Student: The target is DNA-directed RNA polymerase subunit omega from Francisella tularensis subsp. tularensis: MARVTVEDCLDKVETRFDLVVLASMRANKILKNGYSESMENEKKEKATVVALREIAESEITPEQILRNEIEG

The starting minibinder is: SETFVKTIEFDKRNRDEGVAFLRPLATIYRRKGYDVRLLIEDRKTSVVATVRMTGYFDSEAGRSRYRDNADILSLALDILAIELASQ

Computed backbone of the complex, before any changes:
Amino acid sequence: MARVTVEDCLDKVETRFDLVVLASMRANKILKNGYSESMENEKKEKATVVALREIAESEITPEQILRNEIEG
Amino acid sequence: SETFVKTIEFDKRNRDEGVAFLRPLATIYRRKGYDVRLLIEDRKTSVVATVRMTGYFDSEAGRSRYRDNADILSLALDILAIELASQ
Repeated sequence: MARVTVEDCLDKVETRFDLVVLASMRANKILKNGYSESMENEKKEKATVVALREIAESEITPEQILRNEIEG
Repeated sequence: SETFVKTIEFDKRNRDEGVAFLRPLATIYRRKGYDVRLLIEDRKTSVVATVRMTGYFDSEAGRSRYRDNADILSLALDILAIELASQ
């Protein structure tokens, strides 16, 4: 997570615990949608890093993460 | 039944913070009905935490749900280990 930090995410979620839970749920969804981590370094970040960045940049909200878990 | 086991290691200076994360995390999955056990081992300079989650199910939907939850838990532990490894 070279650019994204936990502090970058704390404006978007209330606690570090909530962040870990939400990011793990989002990362799981990213992987289930066919994201591959095992390729060339320059094009692939870990799904957990992608999830954290999405939260930090408001590309996805906690409500959307929880709703996507329900809908599959 | 199936059992998921994962171990993470973090700096001993972060012991209290690590345990404070792991306990409510285990509670989440216990409330889903899984048997979750935390084993905390104190070493000289680190703490080794093992999470064991066993699920019981009588359907493919139950098995799939357990495996999905185990995948999420594994990712949560990965994130936690990274956060607790820096210092």

Tutor: Every structure here, and every gain, loss or tie, is computed rather than measured.

Student: In what direction, if any, would Glu17→Gln in the binder move binding?

Tutor: Downward, by prediction. Glu17, in the binder's first helix, forms a salt bridge with target Arg16, which neutral glutamine only grazes. The lost charge pairing probably explains the drop, and the start remains the working design.

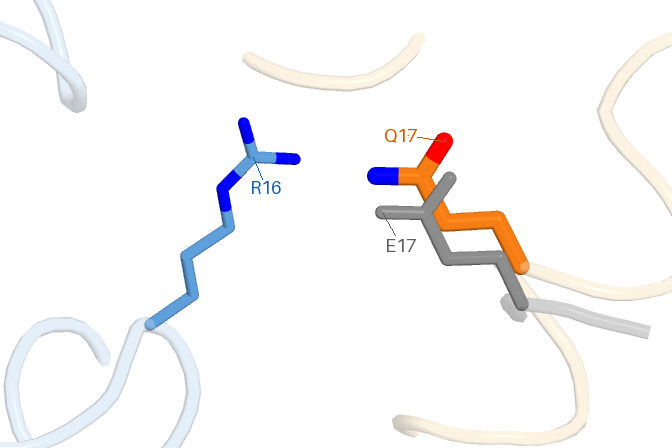
Glu17→Gln beside target Arg16, with the old side chain gray, the new one orange and the target's residues blue. The close-ups each come from a single predicted structure, whose polar contacts are dashed; the text counts only contacts that most of the models share.

Student: Claim: the Ile28→Trp mutant binds better than the working design. Agree or disagree?

Tutor: Disagree; it is predicted to bind worse. Ile28, also in the first helix, rests against target Phe17, whereas tryptophan lies against target Val21 and Met25. New salt bridges to target Glu69 appear elsewhere, but apparently cannot make up for leaving Phe17.

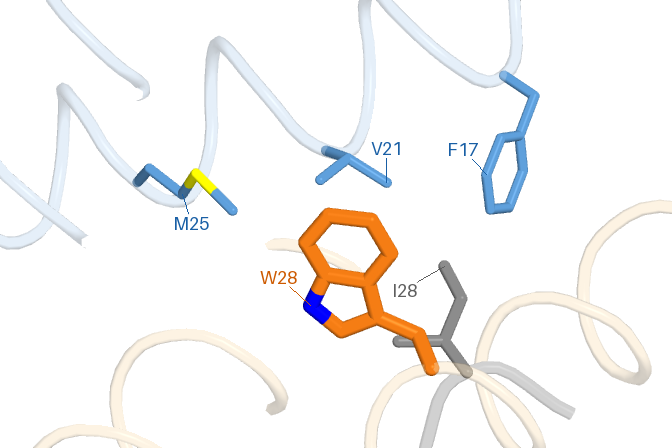
Ile28→Trp with target Phe17, Val21 and Met25.

Student: Does Glu17→Trp + Pro24→Met + Asp68→Leu compromise recognition of the target?

Tutor: Yes, predicted recognition suffers severely. The original residues meet target Arg16, Phe17, Asn28 and Lys32, with second-helix Asp68 supplying a hydrogen bond and a salt bridge. The mutant cannot be placed reliably, so no single change can be blamed.

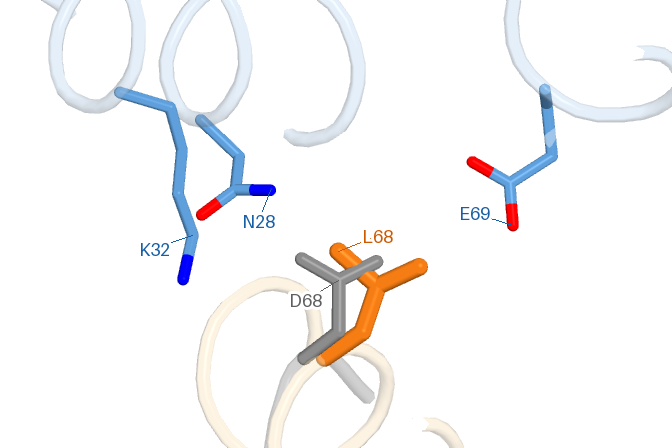
Asp68→Leu with target Asn28, Lys32 and Glu69.

Student: Which way, if any, would Phe21→Tyr + Asp71→Tyr move binding?

Tutor: Sharply downward, in the model. Binder Phe21 sits against target Arg16, Phe17 and Val20, while binder Asp71 pairs with target Lys32. With both tyrosines there is no trustworthy bound arrangement to show why.

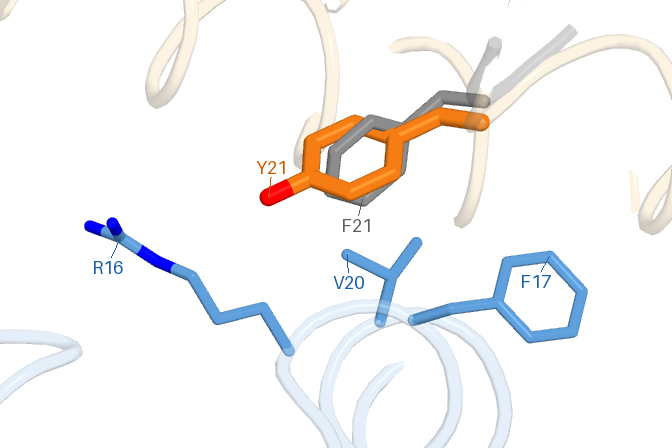
Phe21→Tyr with target Arg16, Phe17 and Val20.

Student: Claim: Glu17→Ser + Glu83→Trp makes a better binder. Agree or disagree?

Tutor: Disagree; predicted binding is about equal. Both glutamates lose their salt bridges to target Arg16. Serine makes no lasting contact, but tryptophan, in the second helix, lies against target Val6 and Arg16, so its packing may offset the lost charges.

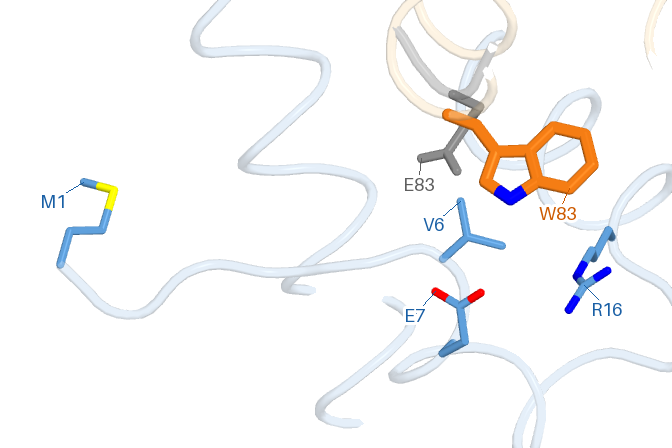
Glu83→Trp with target Met1, Val6, Glu7 and Arg16.

Student: Does Phe21→Tyr + Ile28→Val + Asp68→Lys compromise recognition?

Tutor: No, predicted recognition is essentially unaffected. Tyrosine keeps target Arg16 and Phe17 but loses Val20, and valine hardly reaches Phe17. Lysine reverses the charge relationships, pairing with target Glu69 while sitting near positive Lys32. So tyrosine at 21 is tolerable in this company. The working design is still the start.

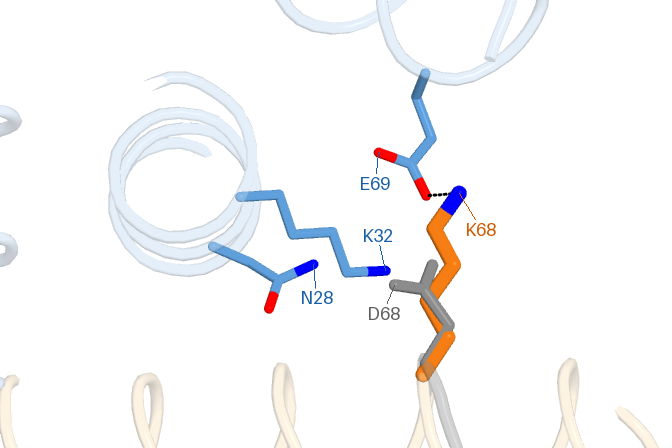
Asp68→Lys with target Asn28, Lys32 and Glu69.

Student: In what direction, if any, would Phe21→Met move binding?

Tutor: Upward, by prediction, and this becomes the working design. Methionine keeps target Arg16 and Phe17 while giving up Val20, and binder Leu25 now meets Phe17. That Leu25 contact also appears in mutants that do not improve, so a better fit of the flexible methionine may matter more.

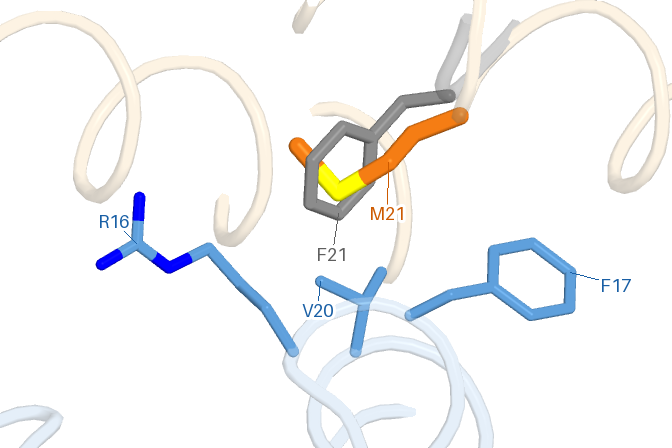
Phe21→Met with target Arg16, Phe17 and Val20.

Student: Claim: adding Pro24→Asn + Ile72→Gln + Ile79→Leu improves on that design. Agree or disagree?

Tutor: Disagree; modelled binding is worse. Asparagine still touches target Phe17. In the second helix, leucine keeps target Val20, Ala23, Ser24 and Thr48 and adds Leu52. Glutamine gains a hydrogen bond to target Glu69 but loses isoleucine's packing against Ser24 and Met25. That loss may contribute, though it is not isolated.

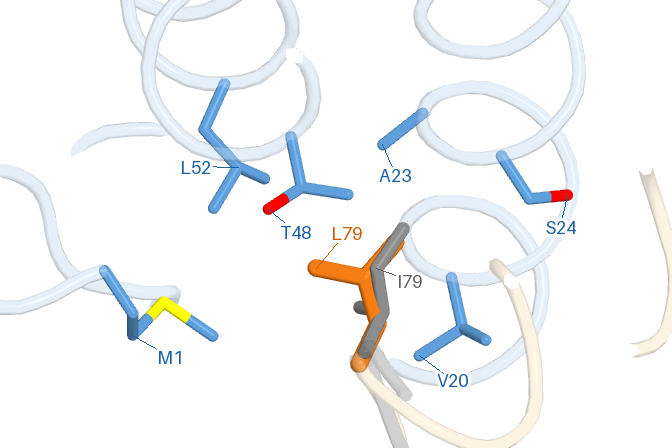
Ile79→Leu with target Val20, Ala23, Ser24, Thr48 and Leu52.

Student: Does Met21→Ile + Asp71→Ile + Ala76→Tyr compromise recognition?

Tutor: Yes, the predicted loss is large. In the working design, Met21 contacts target Arg16 and Phe17, Asp71 just brushes target Asn28, and Ala76 skims target Val20 and Ser24. Tyrosine might be too bulky at 76, but without a dependable model of the complex that is a guess.

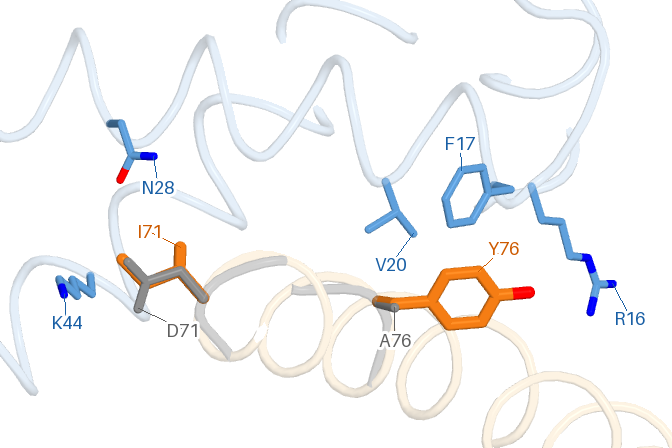
Ala76→Tyr + Asp71→Ile, with the old binder laid onto the new pose, near target Arg16, Phe17, Val20, Asn28 and Lys44.

Student: Where, if anywhere, would Asp68→Ser + Ile72→Glu + Glu83→Val take binding?

Tutor: Upward in the prediction, so all three join Met21 in the working design. Serine gives up the salt bridge to target Lys32 and the closeness to negative Glu69, and makes a backbone hydrogen bond with Asn28. Binder Glu72 preserves the packing against target Ser24, Met25 and Asn28, despite lying near Glu69. Valine extends position 83's packing from target Val6 to Arg16 and Val20. That broader nonpolar coverage plausibly helps, but the credit belongs to the set.

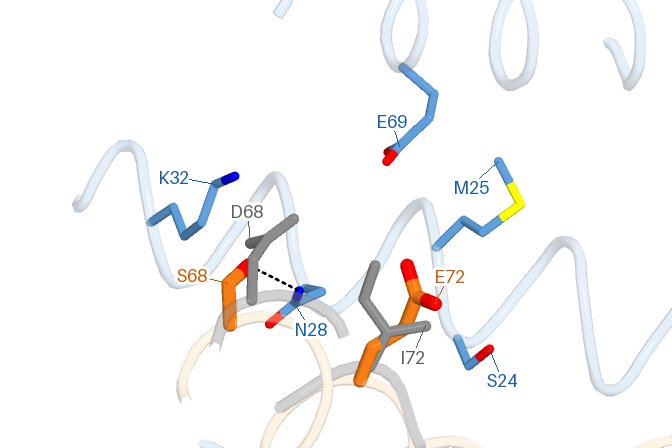
Ile72→Glu + Asp68→Ser with target Ser24, Met25, Asn28, Lys32 and Glu69.

Student: Claim: the Asp71→Leu + Ile79→Leu mutant binds better than the working design. Agree or disagree?

Tutor: Disagree; it is computed to be about equal. Binder Leu71 settles against target Asn28, Leu31 and Lys44, where aspartate had little contact, and Leu79 adds target Leu52. Meanwhile binder Met21 leaves target Arg16 and binder Val83 leaves target Val6, so gains and losses may cancel.

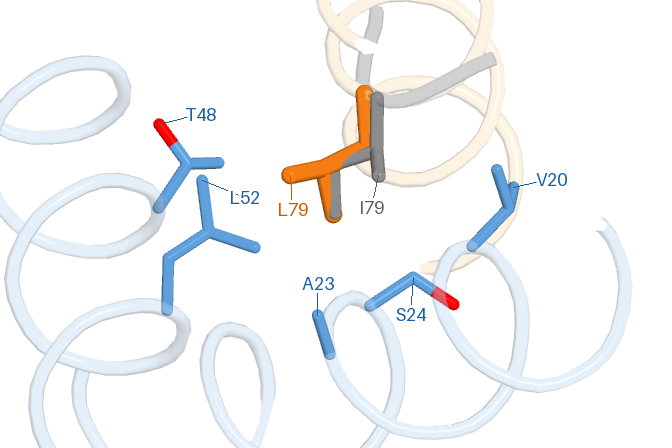
Ile79→Leu among target Val20, Ala23, Ser24, Thr48 and Leu52.

Student: Does Glu72→Gln + Ile79→Leu compromise recognition?

Tutor: No, it is expected to stay about the same. Here glutamine retains target Ser24, Met25 and Asn28 while removing the like charge near Glu69, and leucine again reaches target Leu52. This suggests that the charge at 72 is no great burden.

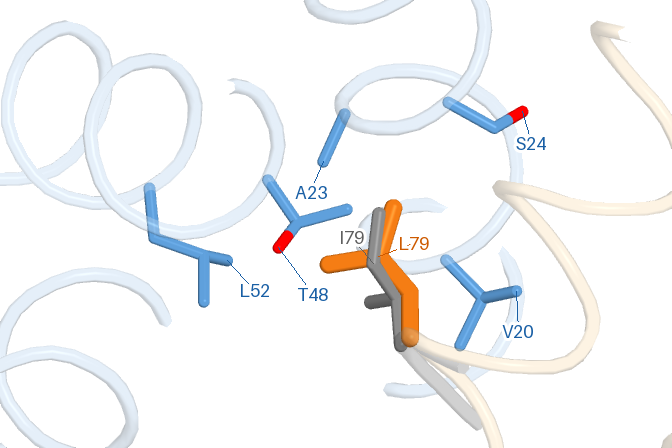
Ile79→Leu facing target Val20, Ala23, Ser24, Thr48 and Leu52.

Student: In what direction, if any, would Asp78→Phe move binding?

Tutor: Downward, the model says. This second-helix aspartate has no consistent partner, while phenylalanine reaches target Glu45 and Thr48. However, binder Ile28 loses target Phe17 and binder Val83 loses target Val6. Both losses also occur in neutral mutants, so the contacts do not fully explain the drop.

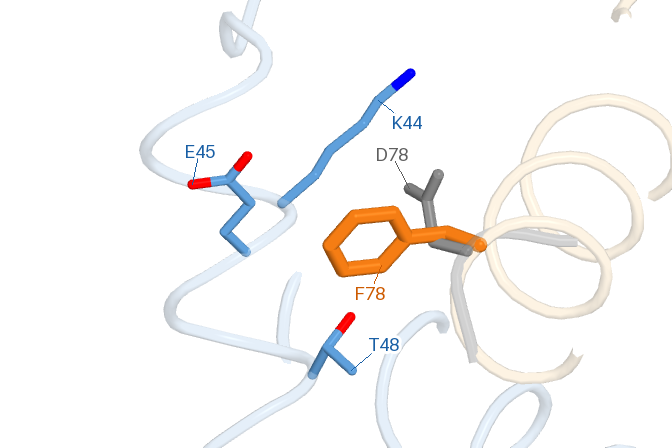
Asp78→Phe with target Lys44, Glu45 and Thr48.

Student: Claim: Ile82→Met gives a better binder. Agree or disagree?

Tutor: Disagree; the prediction is about level. Isoleucine, late in the second helix, scarcely meets target Val6, and methionine finds target Leu52 instead. Binder Ser86 gains a hydrogen bond to target Glu7, but binder Glu17 and Ile28 let go of target Arg16 and Phe17, perhaps an even trade.

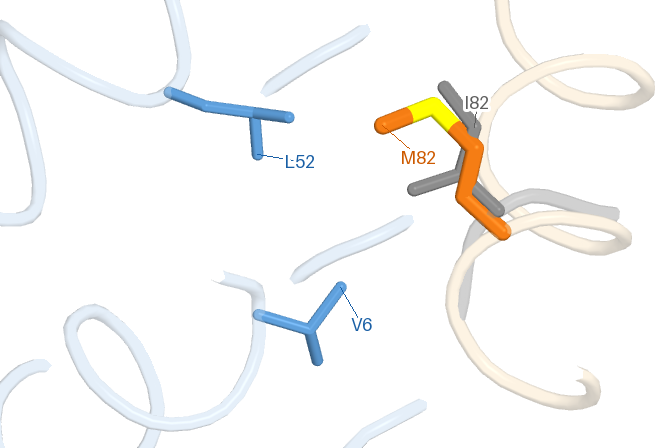
Ile82→Met with target Val6 and Leu52.

Student: Does Pro24→Gly + Ile79→Leu compromise recognition?

Tutor: No, predicted recognition improves, and both changes are kept. Glycine largely gives up proline's contact with target Phe17, which binder Leu25 now meets again. Leu79 adds target Leu52, while binder Met21 loses target Arg16. Since Leu79 brings no improvement in its other combinations, removing proline may help the first helix settle, but glycine is never tried alone.

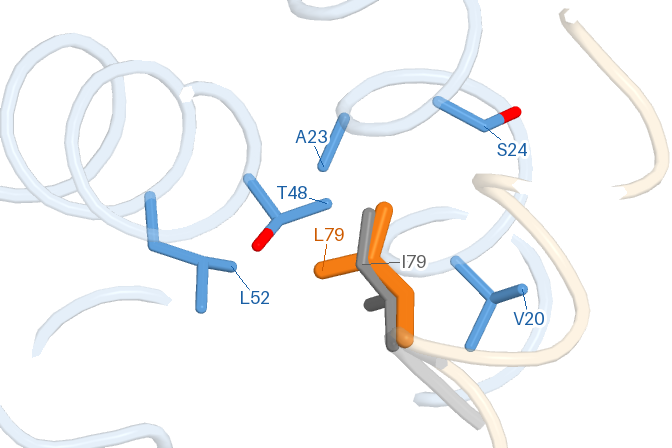
Ile79→Leu beside target Val20, Ala23, Ser24, Thr48 and Leu52.

Student: Which design is best overall?

Tutor: The one carrying Phe21→Met + Pro24→Gly + Asp68→Ser + Ile72→Glu + Ile79→Leu + Glu83→Val. Its interface is confidently modelled, and it is predicted to bind far better than the start: SETFVKTIEFDKRNRDEGVAMLRGLATIYRRKGYDVRLLIEDRKTSVVATVRMTGYFDSEAGRSRYRSNADELSLALDLLAIVLASQ

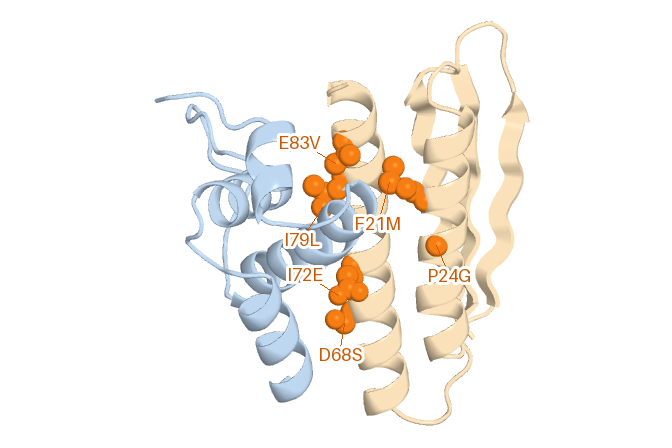
The whole final complex, with the target pale blue, the binder pale orange and side chains that differ from the start as orange spheres.

Student: What does this target want from a binder?

Tutor: The predictions favor nonpolar packing from two helices, with polar contacts at the edges. On the binder's first helix, Met21, Leu25 and Ile28 gather around target Phe17, and acidic Glu17 pairs with target Arg16.

On the second, they favor medium-sized aliphatic side chains: Leu75 against target Ala27, Leu31 and Thr48, Leu79 against target Val20, Ala23 and Leu52, and Val83 against target Val6, Arg16 and Val20. Position 72 seems to need a side chain that covers target Ser24, Met25 and Asn28, while small, polar Ser68 hydrogen-bonds to target Asn28 and Lys32.

They disfavor neutralizing binder Glu17 without compensation, tryptophan at 28 and phenylalanine at 78. The steepest predicted losses all combine a new bulky aromatic with other interface changes, and extra contacts alone are no guarantee of improvement.